The target is Centrosomal protein of 85 kDa-like, from Tetrapoda.

Target sequence: MLCKQQLEELSLENQQLKEDNEHTKMHIKEMEISRQPLSEKIPVADQLFKEMSHCLFDLKALCSILNQRVNGKEPNLSLLLGIGSLNSSSEESESYHSTECLTKKLSEAHRLRKDIDDLRIMLSDCYAQDMGDNCITQ

Starting minibinder sequence: PSDEEIFAMFDRIIAKLRAIIAAIRALIRALGEPPSEREREIIRRLREILREADRLLDEIQAELERLRRQ

Predicted structure:
């Protein structure tokens, strides 16, 4: 009597757990499909945003130096020396990227940042030689 | 961060980059012809970099728009 009643209760619970498990599997699968583009976007997007932010910092420094040059002022060399190198560490992989355009754009943004840094160094050298008493003799 | 927040962050940084590029171009124009060959080469290279930046921003913006529509 109690055994039969317990068996029926356990059978009902087992069926309920099986249905819950299938529902959870379907929910996980739906989340995975829904998030597949998101999970590809997030890691690359974060790195791309960081590279674009470094480009913005370096271009602002270049803009300031050019503005000072156009207005006949002495350039602020501290803007040249360290602004773009804050986060040049760690990330090493210029490995092959998939055909996905955003990954390719990250590689192009990284190269653009390096080109801007090279130009900043060249400009710093140019203006350091001009820093004497002839800053306004453009 | 949500997808919309990510797209908004990119919209803002792209707008800031375009604004600073335009300002640099105006300053190059106001600078005129530099007297030093060294400065002329630096400015020539800067013009090339600004064109590459504009192209890259256009392509990033197009890719973000495609991703936004998914």
């Amino acid at each position: 009597m109690l055994c039969k009643q317990q068996l029926e209760e356990l059978s009902l619970e087992n069926q309920q757990l099986k249905e819950d498990n299938e529902h959870t599997k379907m929910h996980i699968k739906e989340m995975e499909i829904s998030r597949q583009p998101l999970s590809e976007k997030i890691p690359v997007a974060d790195q791309l945003f960081k590279e674009m932010s470094h480009c913005l910092f370096d271009l602002k420094a270049l803009c300031s130096i050019l503005n000072q040059r156009v207005n006949g002022k002495e350039p602020n060399l501290s803007l040249l020396l360290g602004i773009g190198s804050l986060n040049s560490s760690s990330e090493e992989s210029e490995s092959y990227h998939s055909t996905e355009c955003l990954t390719k754009k990250l590689s192009e943004a990284h190269r653009l940042r390096k080109d801007i840094d090279d130009l900043r160094i060249m400009l710093s050298d140019c203006y350091a030689q001009d820093m004497g008493d002839n800053c306004i003799t453009q | 961060p949500s997808d919309e927040e990510i797209f908004a962050m990119f919209d803002r940084i792209i707008a800031k980059l375009r604004a600073i590029i335009a300002a640099i171009r105006a300053l190059i124009r106001a600078l005129g012809e530099p007297p030093s060959e060294r400065e002329r080469e630096i400015i020539r290279r800067l013009r090339e970099i600004l064109r590459e930046a504009d192209r890259l921003l256009d392509e990033i913006q197009a890719e973000l728009e495609r991703l936004r529509r998914q």

All structures and binding effects described here are computed predictions, not measurements.

## Mutant 1: F10G

Carrying F10G, the binder is predicted to bind worse than the starting design, which remains the current lead. Binder Phe10, in the first helix, rests against target Ala45, Leu48, Phe49 and Met52. Glycine only grazes Phe49, so the edit probably leaves a hydrophobic patch uncovered, and it may also loosen the helix.

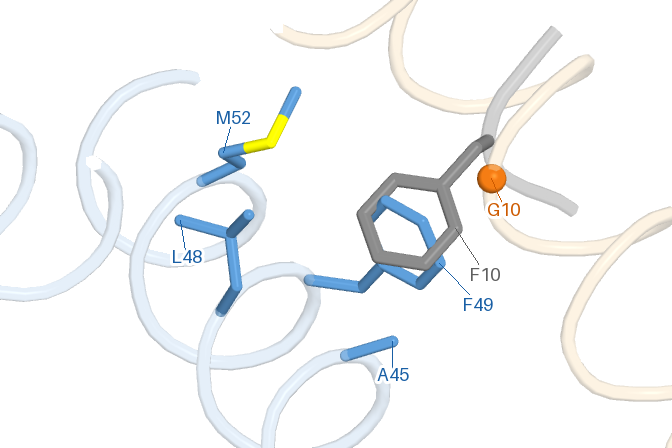
F10G beside target Ala45, Leu48, Phe49 and Met52, with the old side chain gray, the new one orange and target residues blue. Each close-up shows one of several predicted models, with close polar atoms joined by dashes; the text goes by what most predictions agree on, which may be fewer bonds.

## Mutant 2: F10Y

Carrying F10Y, the modelled complex appears more stable than that of the current lead. Tyrosine keeps the ring against target Leu48, Phe49 and Met52 and adds hydrogen bonds to the backbone of Ala45 and Phe49. These plausibly outweigh the contact lost between binder Ile13 and target Leu56. This mutant becomes the current lead.

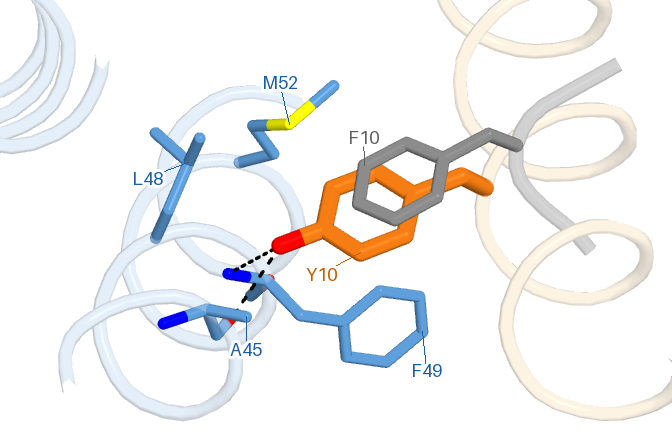
F10Y with target Ala45, Leu48, Phe49 and Met52.

## Mutant 3: R18K, L46Y, Q61A

With R18K, L46Y and Q61A in place, the binder is predicted to fall far short of the current lead, and it cannot be placed reliably on the target. Of the replaced residues, only Leu46, in the second helix, has steady contacts, with target Leu62 and Leu119. A bulky tyrosine may not fit there, but the three edits cannot be separated.

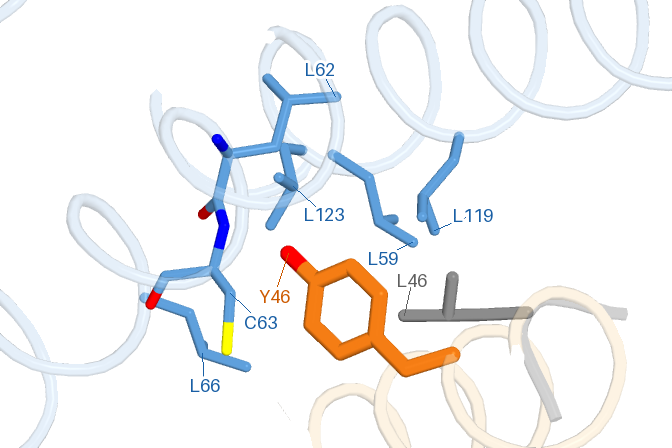
L46Y among target Leu59, Leu62, Cys63, Leu66, Leu119 and Leu123.

## Mutant 4: R45M

Introduced into the current lead, R45M is predicted to loosen binding. Binder Arg45 lies against target Leu119; methionine keeps that contact and adds Met122, so the contacts do not explain the result. Losing a positive charge near target Asp115, its salt-bridge partner in the starting design, may matter.

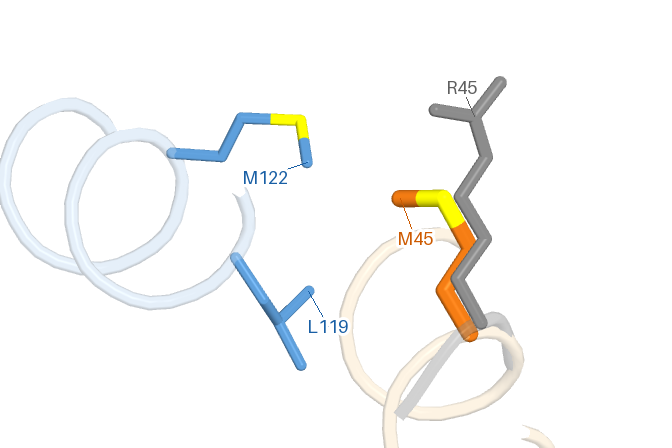
R45M with target Leu119 and Met122.

## Mutant 5: F7L, I24L

Carrying F7L and I24L, the binder is expected to bind less well than the current lead. Binder position 7 still meets target Leu38, while Leu24 keeps isoleucine's contacts with target Leu59 and Cys63 and adds Leu62. No lost contact accounts for the drop, and either edit could be responsible.

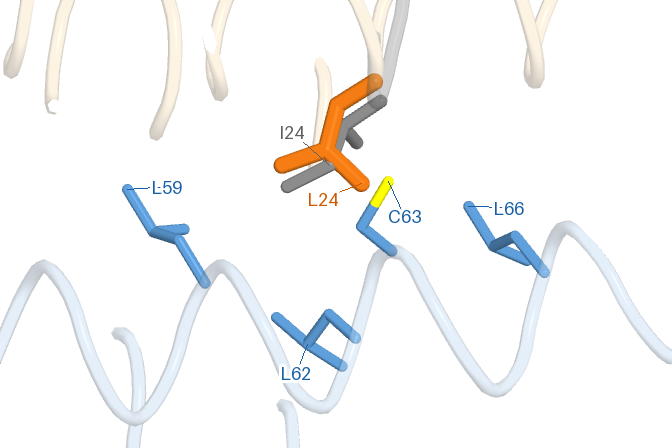
I24L with target Leu59, Leu62, Cys63 and Leu66.

## Mutant 6: E39Q

Carrying E39Q, the predicted complex looks less stable than that of the current lead. Binder Glu39, early in the second helix, forms a salt bridge with target Arg69 and a hydrogen bond with Tyr127. Neutral glutamine makes neither and only brushes Arg69, Val70 and Cys126. The acid seems worth having despite its closeness to target Asp130.

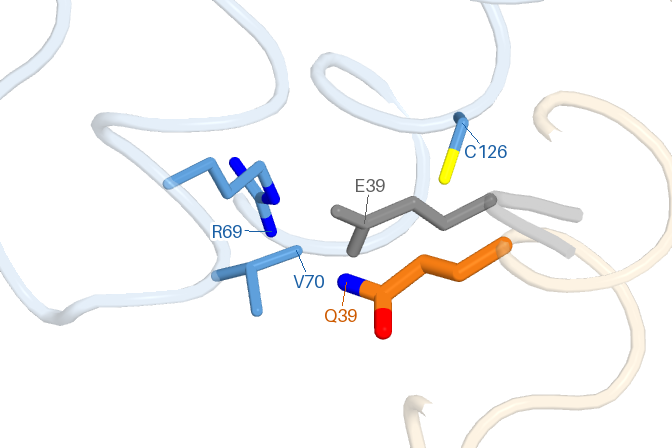
E39Q with target Arg69, Val70 and Cys126, the old binder overlaid on the new pose.

## Mutant 7: I42F

With I42F in place, the binder is predicted to underperform the current lead by a wide margin. Binder Ile42 touches target Met122 and Leu123, and phenylalanine also reaches Leu62, Leu66 and Leu119. However, the binder shifts, parting its Glu39 from target Tyr127 and its Leu17 from target Cys55. The ring is probably too large for this spot.

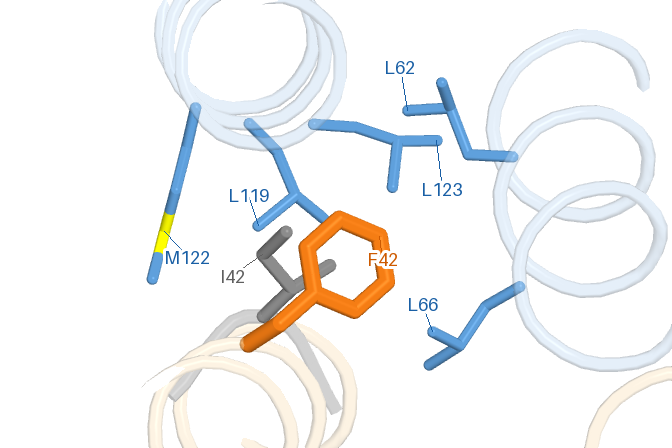
I42F with target Leu62, Leu66, Leu119, Met122 and Leu123, the old binder overlaid on the new pose.

## Mutant 8: Y10V, I49A, R66E

Built into the current lead, Y10V, I49A and R66E greatly weaken predicted binding. The binder adopts a different pose: its Val10 meets target Leu59, far from the tyrosine's site, and its Ala49 meets target Phe49 instead of Asp115, Ile116 and Leu119. Binder position 66 has no steady contact either way. Shrinking two hydrophobic side chains at once may remove what holds the helices in register.

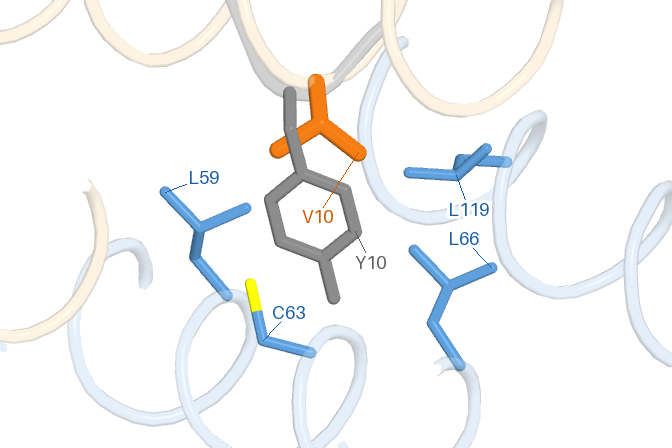
Y10V with target Leu59, Cys63, Leu66 and Leu119, the old binder overlaid on the new pose.

## Mutant 9: D3P

Carrying D3P, the binder is predicted to bind worse than the current lead. Asp3, at the start of the first helix, touches target Leu38, whereas proline makes no lasting contact. Binder Ile13 and Leu27 also lose target Met52 and Val70, respectively, suggesting that the whole helix sits less snugly.

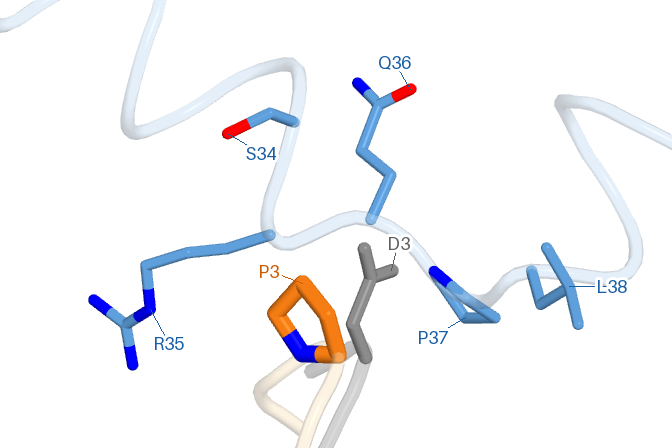
D3P near target Ser34, Arg35, Gln36, Pro37 and Leu38.

## Mutant 10: I20L, I49L, R66E

Carrying I20L, I49L and R66E, the modelled complex appears far less stable than that of the current lead. Binder Leu20 keeps target Leu56, Leu59, Lys60 and Cys63, binder Leu49 adds target Leu112 to its partners, and Glu66 stays out of contact. Binder Leu56 trades target Lys105 for Leu112. These modest changes do not explain so large a loss.

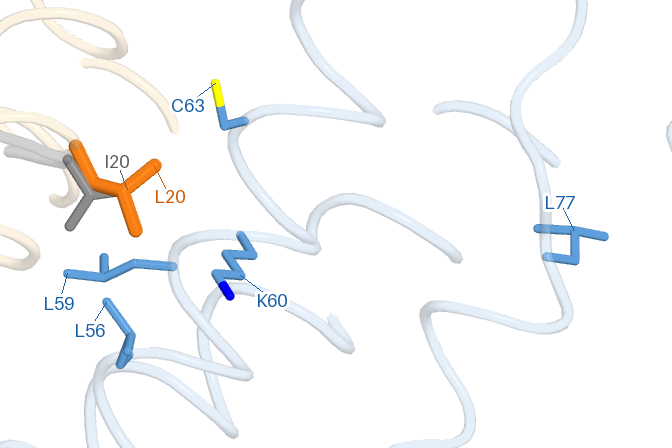
I20L with target Leu56, Leu59, Lys60, Cys63 and Leu77.

## Mutant 11: D3E, I20A

With D3E and I20A in place, the binder is predicted to outperform the current lead. Glu3 still touches target Leu38, while Ala20 keeps target Leu56 but gives up Leu59, Lys60 and Cys63. The binder shifts, so that its Tyr10 hydrogen-bonds to target Asp46 and its Leu17 gains target Phe49 and Ser53. The smaller side chain may permit this new seating, though the edits are tested together. Both carry forward into the new current lead.

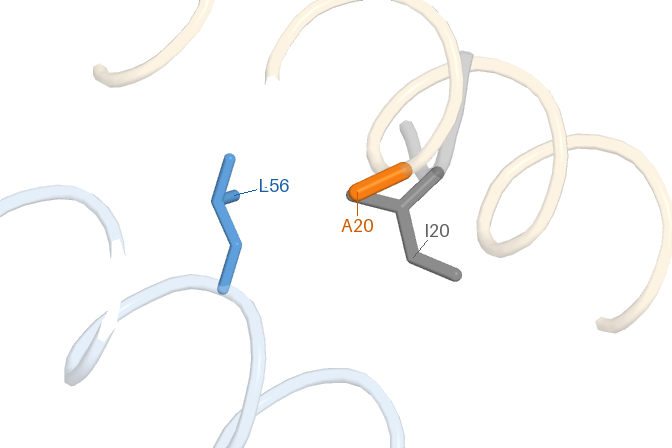
I20A with target Leu56, the old binder overlaid on the new pose.

## Mutant 12: A30E, L67Q

Added to the current lead, A30E and L67Q loosen predicted binding. Binder position 30 only skims target Asn67 as either residue. Near the binder's C-terminus, Leu67 leans on target Lys41, whereas glutamine merely grazes Leu102. Losing that nonpolar contact is a plausible cause, but A30E may contribute.

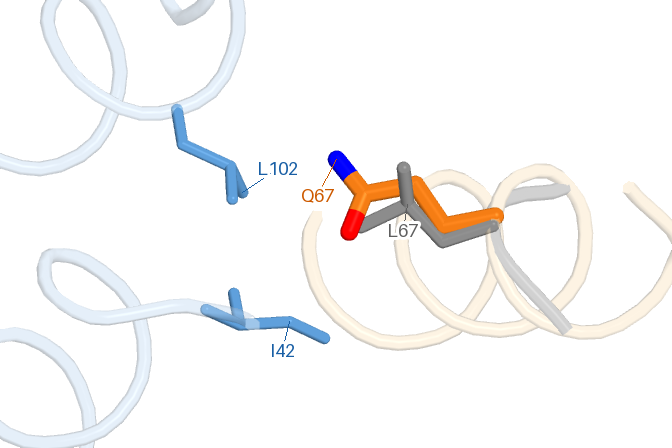
L67Q with target Ile42 and Leu102, the old binder overlaid on the new pose.

## Mutant 13: I42A, E52N

Carrying I42A and E52N, the binder is expected to bind about as well as the current lead, which is kept. Ala42 retains target Met122 and gains Leu66 but loses Leu119, Leu123 and Cys126. Asn52 has less contact with target Leu112 than glutamate does. Binder position 42 seems to tolerate shrinking better than enlarging, unless removing the charge at 52 offsets a loss.

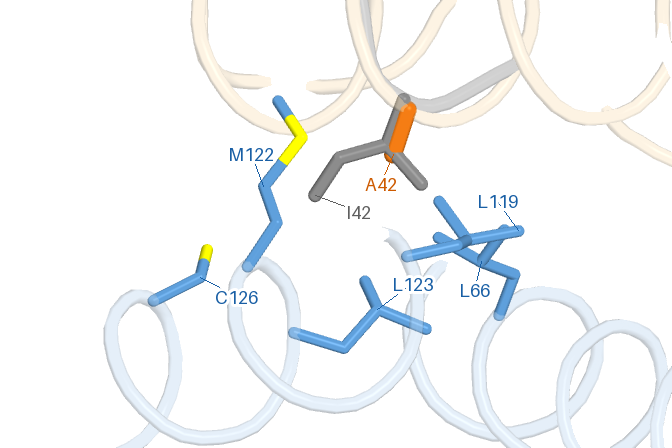
I42A with target Leu66, Leu119, Met122, Leu123 and Cys126.

## Mutant 14: A20I

Carrying A20I, the predicted complex appears much less stable than that of the current lead. Isoleucine regains target Leu59, Lys60 and Cys63, but the binder shifts. Its Tyr10 swaps the hydrogen bond to target Asp46 for one to the Ala45 backbone, and its Ile14 and Leu17 leave target Phe49. In this sequence, alanine apparently allows a better fit for the whole helix.

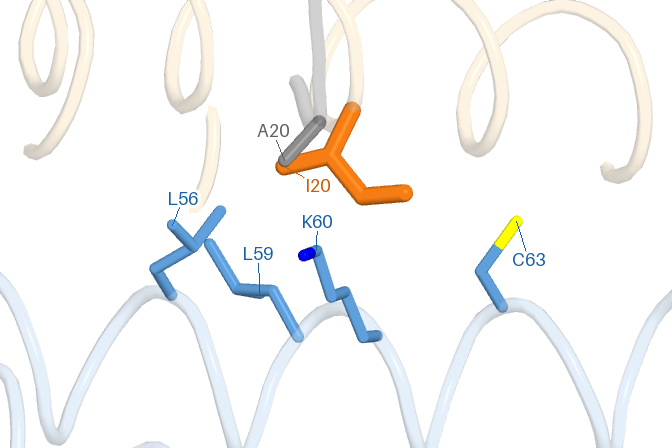
A20I with target Leu56, Leu59, Lys60 and Cys63, the old binder overlaid on the new pose.

## Mutant 15: I21N, I24V, I60V

With I21N, I24V and I60V in place, the binder is predicted to trail the current lead by far. Asn21 loses target Leu56, Val24 only brushes target Leu59, Cys63 and Leu66, and Val60 keeps target Leu48, Phe49 and Met52 but loses Lys105. The binder shifts, again pulling its Leu17 off target Phe49. Together, the edits probably thin the hydrophobic face too much.

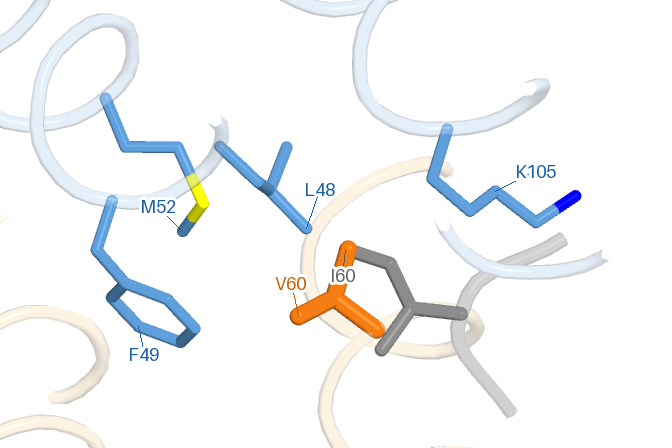
I60V with target Leu48, Phe49, Met52 and Lys105.

## Mutant 16: Y10F

Introduced into the current lead, Y10F is predicted to weaken binding sharply. Without the hydroxyl, the hydrogen bond to target Asp46 disappears. The ring adds target Leu48 and Met52, but the binder shifts and its Ile14 and Leu17 lose target Phe49. In this sequence, the hydroxyl seems to help hold the pose.

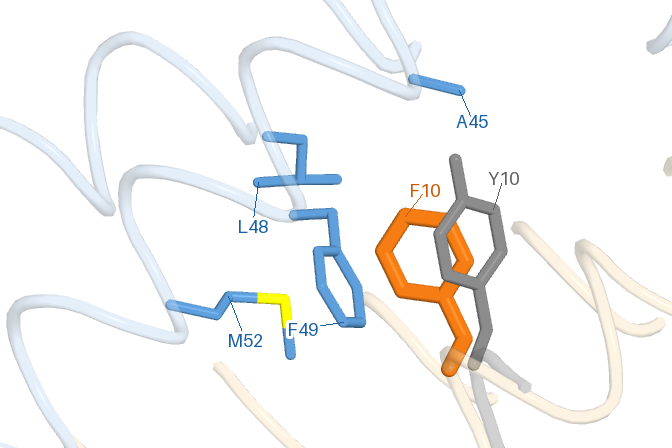
Y10F with target Ala45, Leu48, Phe49 and Met52, the old binder overlaid on the new pose.

## Mutant 17: Y10F, I13Q, A20I

Carrying Y10F, I13Q and A20I, the binder is predicted to bind better than the current lead, and takes its place. The pose holds: Phe10 stays on target Ala45 and Phe49 without the Asp46 hydrogen bond, Gln13 still meets Phe49, and Ile20 touches target Leu56, Phe57 and Lys60. Binder Arg45 gains a salt bridge with target Asp115.

Y10F and A20I each fare far worse alone, so the edits depend on one another. Glutamine may favor this seating, or the two reversions may suit each other; I13Q is not tested alone.

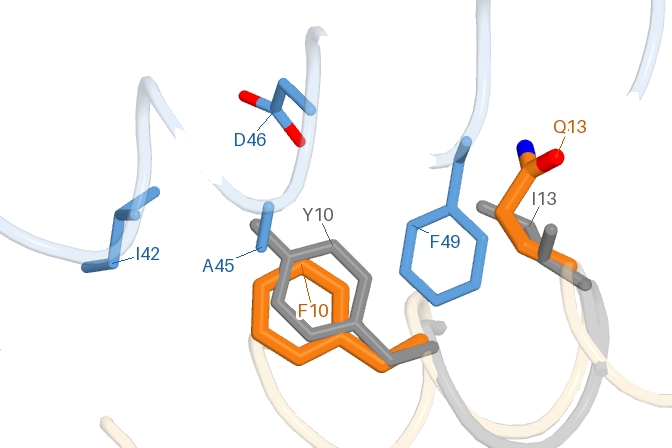
Y10F and I13Q with target Ile42, Ala45, Asp46 and Phe49.

## Mutant 18: E3K, A53K

Carrying E3K and A53K, the modelled complex appears far less stable than that of the current lead. Lys3 loses target Leu38. Binder Ala53 touches target Leu112, and lysine extends to Cys55 and Ile116, bringing a charge into nonpolar surroundings. The salt bridge from binder Arg45 to target Asp115 also breaks. Burying that lysine is probably costly, though E3K may share the blame.

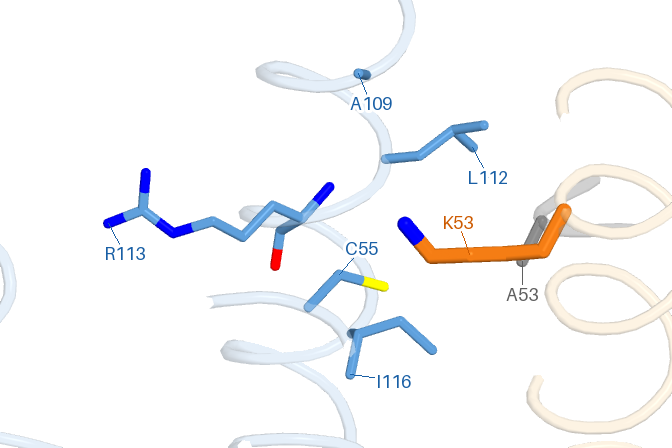
A53K with target Cys55, Ala109, Leu112, Arg113 and Ile116, the old binder overlaid on the new pose.

## What the target favors

Mutant 17 is the best design overall. It differs from the start only by D3E and I13Q, yet is predicted to bind far better.

Final sequence: PSEEEIFAMFDRQIAKLRAIIAAIRALIRALGEPPSEREREIIRRLREILREADRLLDEIQAELERLRRQ

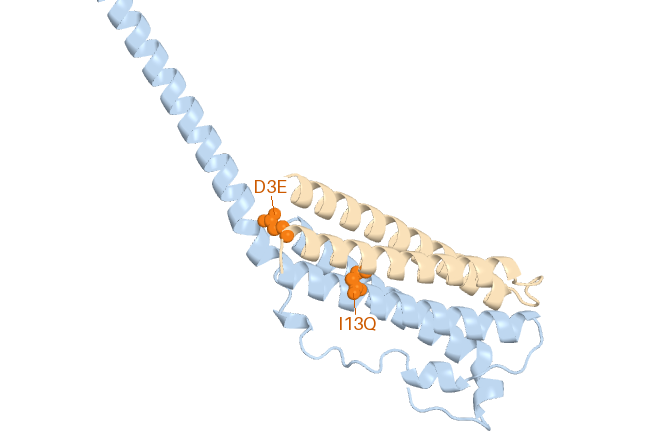
The final complex, with the target pale blue, the binder pale orange and side chains that differ from the start as orange spheres.

The predictions favor two helices with a shared hydrophobic face. On the binder's first helix, an aromatic ring at 10 and aliphatic residues at 14, 17, 21 and 24 cover the target from Ala45 to Cys63, with Phe49 a recurring partner. Positions 10, 13 and 20 are best chosen together: phenylalanine, glutamine and isoleucine do best, while tyrosine and alanine suit Ile13.

On the second helix, the favored designs keep Leu46, Ile49 and a small Ala53 against the target's Leu112 to Leu119 stretch, and Ile60 against target Leu48, Phe49 and Met52. Around the edges, they keep an acid at binder 3 near target Leu38, Glu39 by target Tyr127 and Arg45 by target Asp115.

The predictions disfavor glycine at binder 10, proline at 3, phenylalanine at 42 and the neutral replacements tried at 39 and 45. Less certainly, because other edits accompany them, they disfavor tyrosine at 46, lysine at 53 and trimming several hydrophobic residues at once. Extra contacts at one position are a poor guide when they unseat the rest of the binder.